A nanobody against the plasmid stabilization protein ParE

The site on ParE, from Verrucomicrobiaceae, is mostly helical and mixes hydrocarbon side chains with acidic, basic and other polar ones. The chemical problem is to cover its nonpolar surface without stranding polar groups away from water.

Target: MKIPVVILAGAESDIQHIYNRLSDQRDGAGDDFMEQLGGVIRQLEIFPQSAPQRMLGFRRALVPGYVYGLYYQIEPRGIMVHLIADLRQDPDMLLQKLRERLE

Starting nanobody: EVQLVESGGGLVQPGGSLRLSCTASGMLSGGYKIGWYRQAPGNQRELAATIFSFGFATYADSVKGRFTISRDKNTVYLQMNSLKPEDTAVYYCHLKLFESAADDDDYWGQGTQVTVSS

Structure prediction before any mutation:
């Protein structure tokens, strides 16, 4: 059974920023990222628990070929994507971003 | 093979609205993006709006807040509000399939003229 994936407003903003930055670095890089992200979303619709639990009870899926993580929670209404972030950044900054997205 | 059928262009006064549509005649599955590029005389073709198969839409800065792209099955729509003379261009539907490694992963419509003039 397929579970809807809902990209929350904060995560939508993350995607736009990443897409713009990658596209500015190299023609086609933003599209490549979006292709991989779309694949992750399709996998989560079928296998919601495929990514391990991490901080604050979030699960984290990796975007293949990139250093970005997609942080989500499974709720009765669907798979709620709260944050997409560069995993190379300071872990305390990531934690703070996740806390802010829960509010 | 995918063919794109465009419609909805025309002449409109500044501040007016138009709705473009583009229907893909083939099966669309897997990863793709579909949207609109525009080209004014003497200029390079530029992105106006695109929507990815998982529903994310992106826009050129010049049209944000005025244009809205949406998709219903094989048809993509571009709602153009608050039109300005600088929006005058030929608008081309564009489909890119991400599954292909070959040059035939890009499809273009024939274009529809949008003219914003008093």
């Amino acid at each position: 059974m397929k579970i809807p994936v809902v990209i929350l407003a904060g995560a939508e903003s993350d995607i736009q920023h990443i897409y713009n930055r990658l596209s500015d670095q190299r023609d086609g890089a933003g599209d490549d990222f979006m292709e991989q992200l779309g694949g992750v979303i399709r996998q989560l619709e079928i296998f919601p628990q495929s990514a391990p639990q991490r901080m604050l009870g979030f699960r984290r899926a990796l975007v293949p070929g990139y250093v970005y993580g997609l942080y989500y929670q499974i709720e009765p209404r669907g798979i709620m994507v709260h944050l997409i972030a560069d995993l190379r950044q300071d872990p305390d900054m990531l934690l703070q971003k996740l806390r802010e997205r829960l509010e | 093979e995918v063919q794109l059928v465009e419609s909805g262009g025309g002449l409109v006064q500044p501040g007016g609205s138009l709705r473009l549509s583009c229907t893909a005649s083939g099966m669309l599955s897997g990863g793709y993006k579909i949207g609109w590029y525009r080209q004014a005389p003497g200029n390079q073709r530029e992105l106006a709006a695109t929507i990815f198969s998982f529903g994310f839409a992106t826009y050129a800065d010049s049209v944000k807040g005025r244009f809205t792209i949406s998709r219903d099955k094989n048809t993509v729509y571009l709602q153009m509000n608050s039109l300005k003379p600088e929006d005058t261009a030929v608008y081309y539907c564009h489909l890119k399939l991400f599954e292909s490694a070959a040059d035939d992963d890009d499809y273009w419509g024939q274009g529809t003229q949008v003219t914003v003039s008093s």

Structures and outcomes alike come from computation, with variants judged on interface scores and nothing measured at the bench. Numbering runs sequentially along each chain, without an antibody scheme. Every swap is made in the binder and compared with the baseline, the best design so far.

Variant 1. F54Y adds a hydroxyl to a CDR2 ring that rests against target I7, M34, L37, G38 and I41. The predicted loss is large, and no reliable pose emerges. This patch is nonpolar, so the hydroxyl probably gives up its water for little in return.

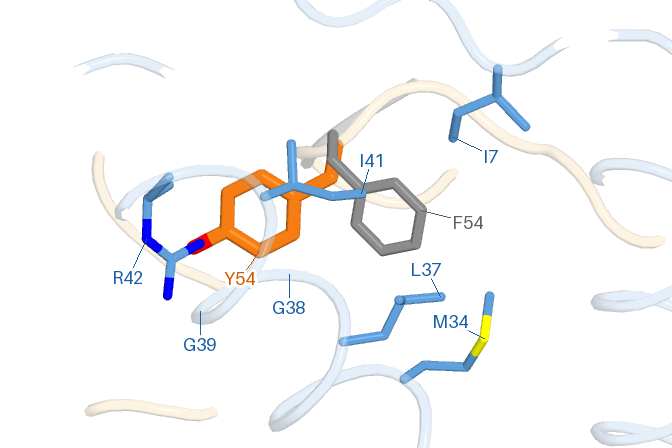
F54Y laid onto the earlier pose near M34, L37 and I41, with the old side chain gray, the new one orange and target residues blue. Dashes in these pictures mark polar contacts in a single prediction; a bond that most other predictions lack is treated as absent in the text.

Variant 2. F98R puts a positive charge in CDR3, where the phenyl ring lies against target D31 and E35. The variant is predicted to bind far more weakly and cannot be placed with confidence. Arginine might seem a natural partner for acids, but the ring may supply a flat packing surface that a flexible, charged chain cannot.

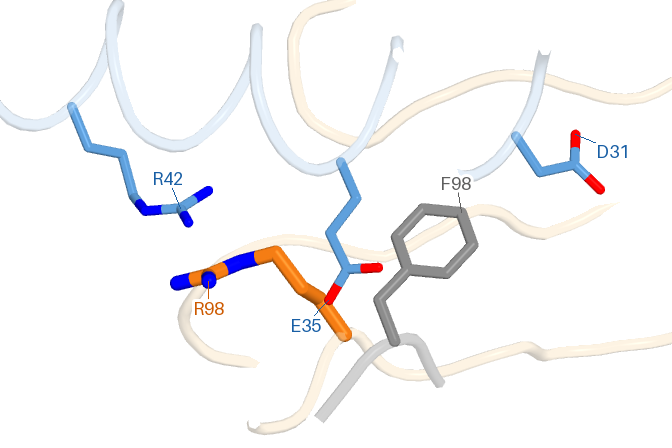
F98R with target D31, E35 and R42.

Variant 3. F54L replaces the ring on the target's patch around M34, L37 and I41 with a branched aliphatic chain. The modelled interaction gets weaker, and the pose is uncertain. Leucine is nonpolar too, which suggests that shape and reach also matter here.

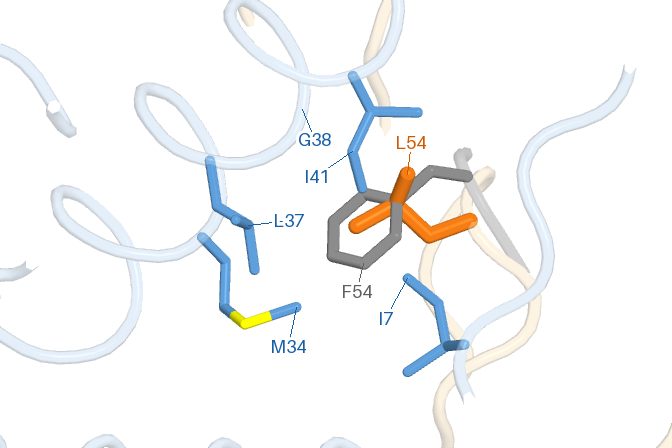
F54L with target I7, M34, L37, G38 and I41.

Variant 4. S53F enlarges a CDR2 serine that only grazes target R42. The result is a predicted gain, and F53 enters the baseline. The ring packs against target E35, G38 and R42, although binder F54 loses target I7 and binder F56 loses target Q16. Having no side chain, G38 probably leaves room for a ring to lie close to the helix.

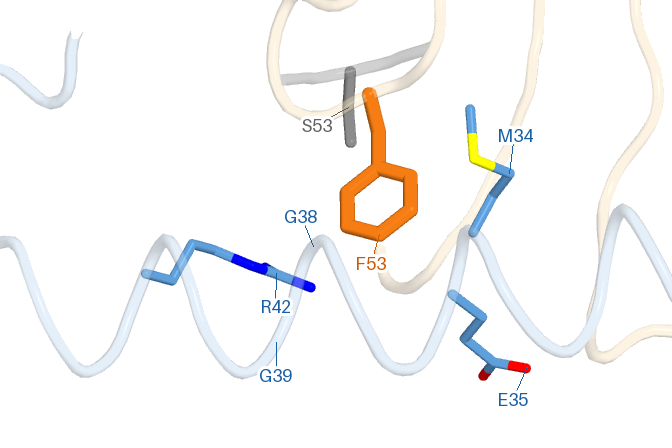
S53F with target E35, G38 and R42.

Variant 5. F52Y adds a hydroxyl to the CDR2 ring that contacts target Y19 and M34. It is far inferior by the score, with no dependable pose. A snug site with no good partner for the hydroxyl could account for this.

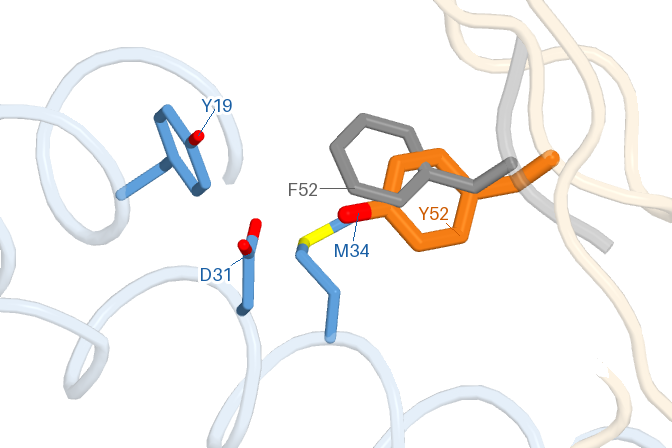
F52Y with target Y19, D31 and M34.

Variant 6. F52W tries a larger ring against the same target residues, Y19 and M34. It is predicted to bind more weakly. The pose shifts, and W52 keeps M34 but trades Y19 for E35. Binder K33 loses a hydrogen bond to target Y19, and binder F54 leaves target L37. New contacts elsewhere apparently do not make up for a ring too bulky for the original fit.

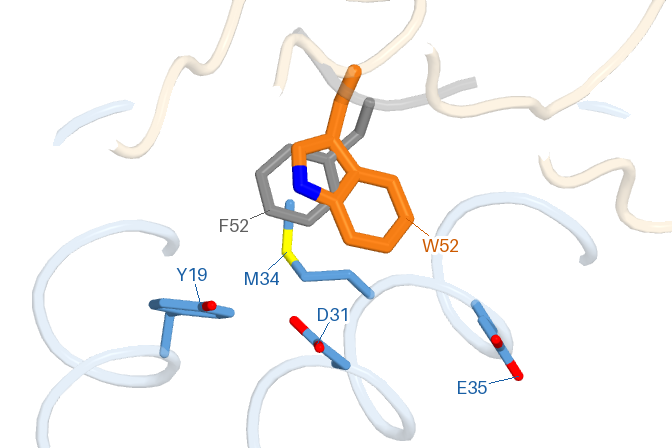
F52W with target Y19, M34 and E35.

Variant 7. F98G removes the side chain that covers target D31 and E35. The modelled interaction gets much weaker, and no convincing pose is found. Lost packing and a more flexible CDR3 could both contribute.

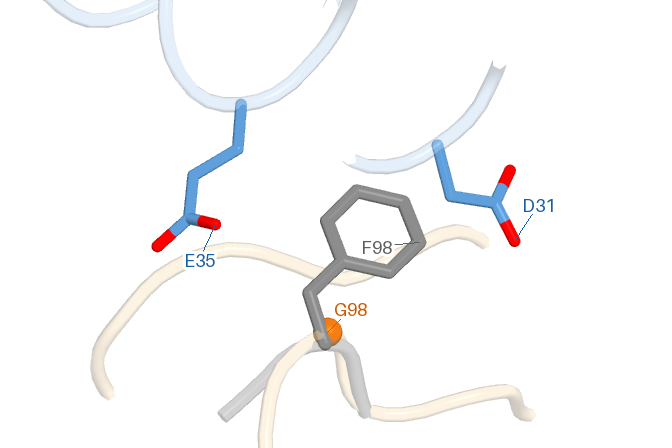
F98G laid onto the earlier pose beside target D31 and E35.

Variant 8. F52V puts a short, branched side chain in place of the ring on target Y19 and M34. A large predicted loss follows, with the binder's position unresolved. Valine is probably too short to span those residues.

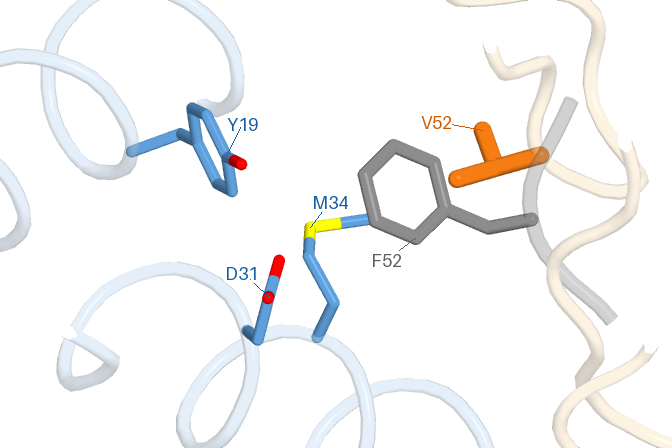
F52V with target Y19, D31 and M34.

Variant 9. F98Y keeps the ring beside target D31 and E35 and adds a hydroxyl. This variant is far inferior by the score and has no trustworthy pose. Taken with arginine and glycine, it suggests a need for a plain nonpolar ring, though there are no contacts to show why.

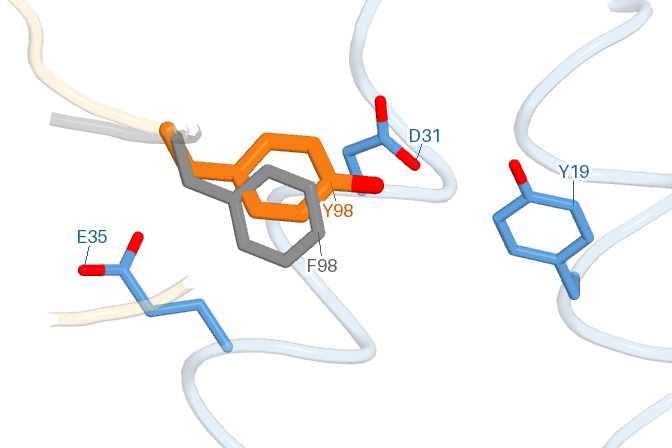
F98Y laid onto the earlier pose near target Y19, D31 and E35.

Variant 10. F56W enlarges the CDR2 ring that sits on target E12, I15 and M34. The modelled interaction gets weaker. In a shifted pose, W56 lies against target Q16 and Y19 instead, while binder F53 moves from target E35 and G38 to M34 and I41. The indole seems not to fit the space that phenylalanine occupies.

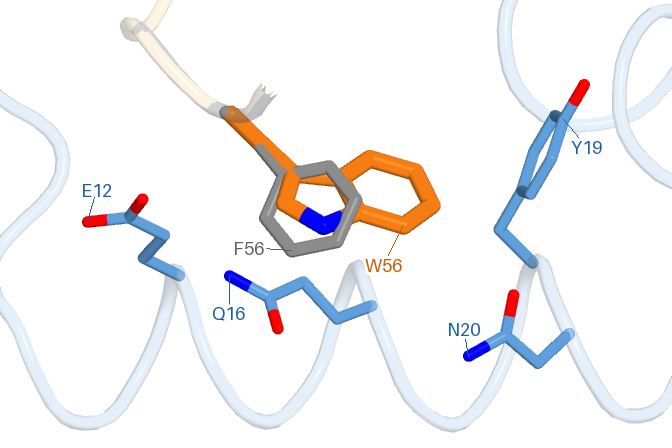
F56W with the old binder laid onto the new pose, near target E12, Q16 and Y19.

Variant 11. A57T changes a CDR2 alanine that has no persistent target contact. The variant is predicted to bind more tightly, so T57 is carried forward. The threonine only brushes target Q16, and binder K33 loses its hydrogen bond to target Y19. These contacts do not explain the gain; the branched side chain may steady the local backbone.

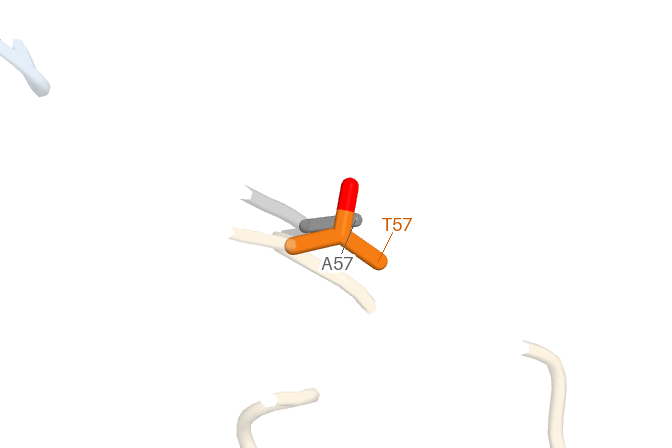
A57T, with no target residue close enough to be drawn.

Variant 12. T58I exchanges a hydroxyl-bearing CDR2 side chain for a longer, nonpolar one. The threonine, hydrogen-bonded to target Q16 at the start, now makes only glancing contact with it. The swap is superior by the score and joins F53 and T57 in the baseline. I58 packs against target Y19, whose ring probably suits a hydrocarbon neighbour.

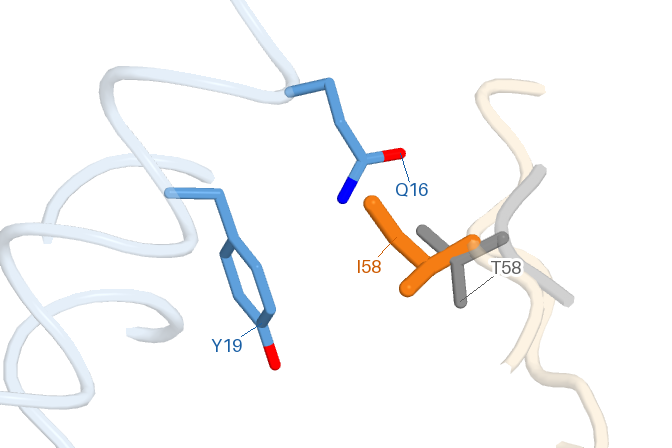
T58I with target Q16 and Y19.

Variant 13. K33V removes a CDR1 lysine that lies along target D31 and forms a salt bridge with it. The variant is predicted to bind much more weakly. V33 makes no lasting target contact, binder K96 also loses its salt bridge to D31, and binder F54 leaves target L37. The lysine likely both pairs with the acid and helps hold its neighbours in place.

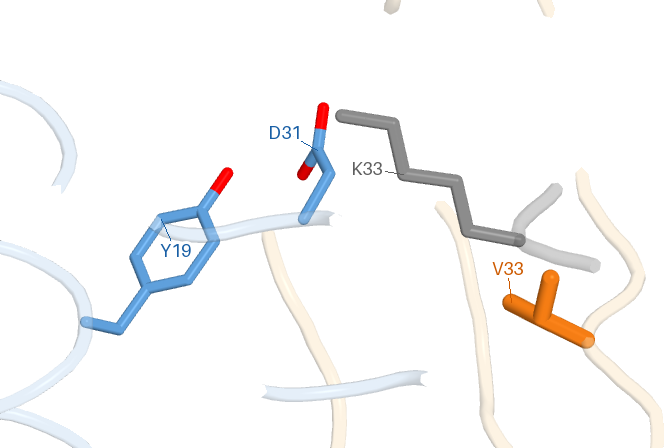
K33V with target Y19 and D31.

Variant 14. S100G trims a CDR3 serine that has no regular contact with the target. Predicted binding is about the same, and the baseline keeps serine. Glycine makes no consistent contact either, so this side chain appears to contribute little.

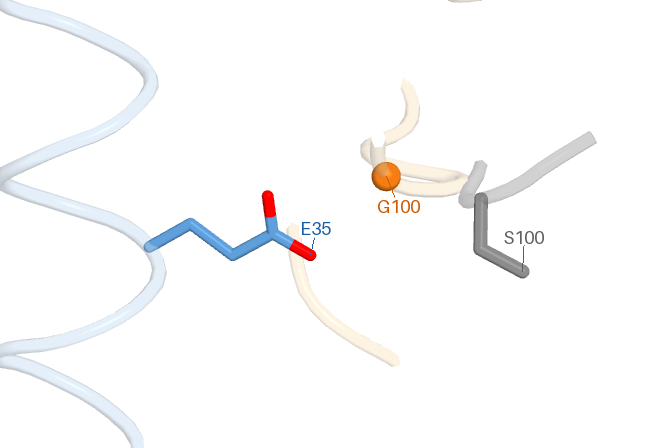
S100G with target E35.

Variant 15. F54Y returns on the current baseline, where the ring contacts target M34, L37, G38 and I41. The predicted loss is again large. Y54 hydrogen-bonds to the backbone of M34 but loses L37. Binder F53 leaves target E35 and G38, and binder E99 comes close to the like charge of E35. The new bond probably cannot repay the burial of a hydroxyl and the disturbed packing.

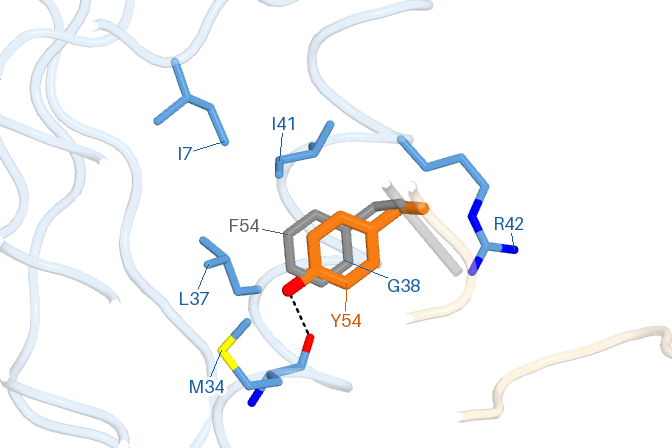
F54Y with target M34, L37, G38 and I41.

Variant 16. F56Y adds a hydroxyl to the ring on target E12, I15 and M34. The modelled interaction becomes far weaker. Y56 keeps those contacts and adds a hydrogen bond to the backbone of E12, so the contacts do not explain the result. As with tryptophan, there may be too little room for anything beyond a phenyl ring.

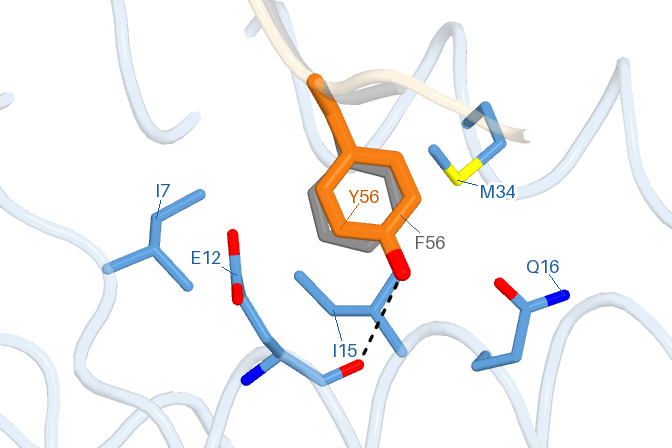
F56Y with target E12, I15 and M34.

Variant 17. F52Y is repeated on the current baseline, at the ring touching target Y19 and M34. It is predicted to bind far more weakly here too. Y52 retains only M34, and binder K33, F53 and F54 lose packing with target D31, E35 and L37, respectively, although binder E99 gains a salt bridge to target R42. The hydroxyl seems to unsettle a close fit.

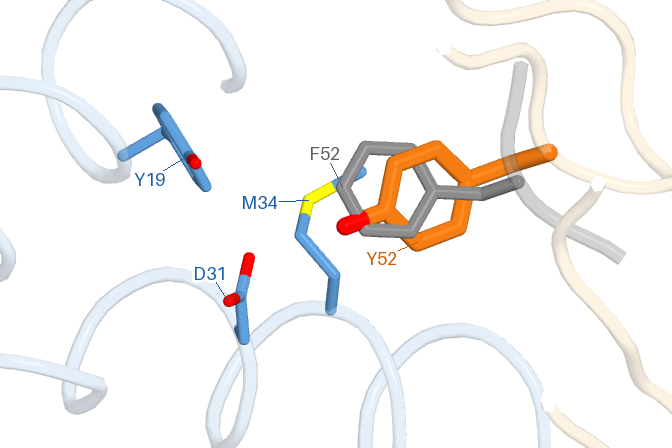
F52Y with target Y19, D31 and M34.

Variant 18. F54I sets a side chain branched near the backbone where the ring meets target M34, L37, G38 and I41. The outcome is a large predicted loss, with no well-defined pose. Like leucine, isoleucine probably cannot cover the patch as a flat ring does.

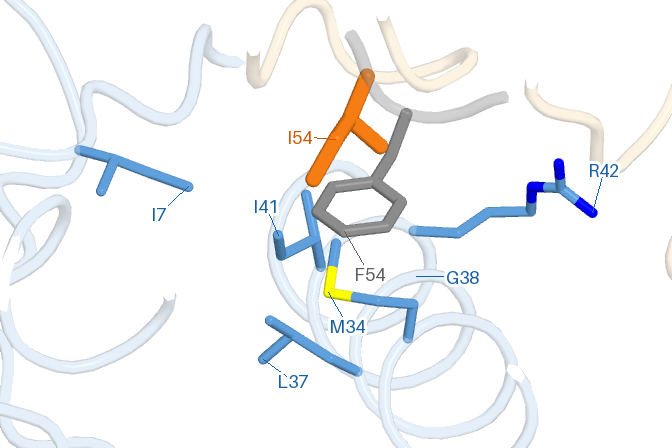
F54I with target M34, L37, G38 and I41.

The best design combines S53F, A57T and T58I. It has a confidently modelled interface and is predicted to bind far more tightly than the start.

Final nanobody: EVQLVESGGGLVQPGGSLRLSCTASGMLSGGYKIGWYRQAPGNQRELAATIFFFGFTIYADSVKGRFTISRDKNTVYLQMNSLKPEDTAVYYCHLKLFESAADDDDYWGQGTQVTVSS

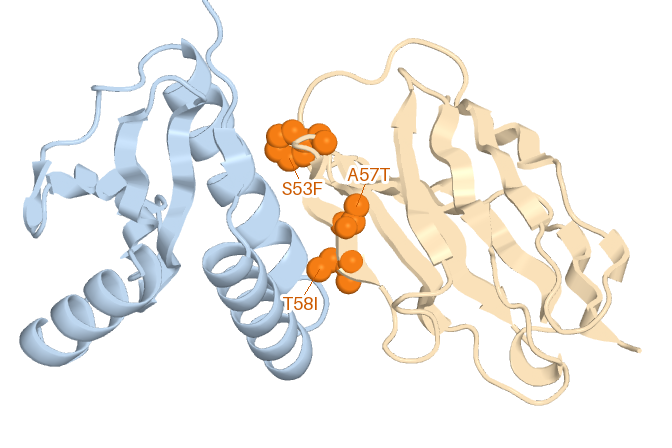
The final complex, with the target pale blue, the binder pale orange and side chains that differ from the start as orange spheres.

For this target, the predictions favor a cluster of phenylalanines in CDR2. Binder F52 covers target Y19 and M34, F54 covers M34, L37, G38 and I41, and F56 covers E12, I15 and M34. Binder F53 extends the cluster over target E35 and G38, with a backbone hydrogen bond to R42. Beside it, they favor nonpolar I58 against target Y19, and threonine at 57 for reasons that remain unclear.

At the target's acidic edge, they favor lysine at binder position 33, paired with D31 alongside binder K96, and phenylalanine at 98 over D31 and E35. Like charges remain close, binder R71 to target R42 and binder D104 to target D32, but their effect is untested.

The predictions argue against tyrosine at 52, 54, 56 or 98, even where it gains a hydrogen bond. They also disfavor tryptophan at 52 or 56, smaller aliphatic side chains at 52 or 54, arginine or glycine at 98, and valine at 33. The predicted gains come from building out lightly engaged positions next to the existing rings while leaving those rings intact.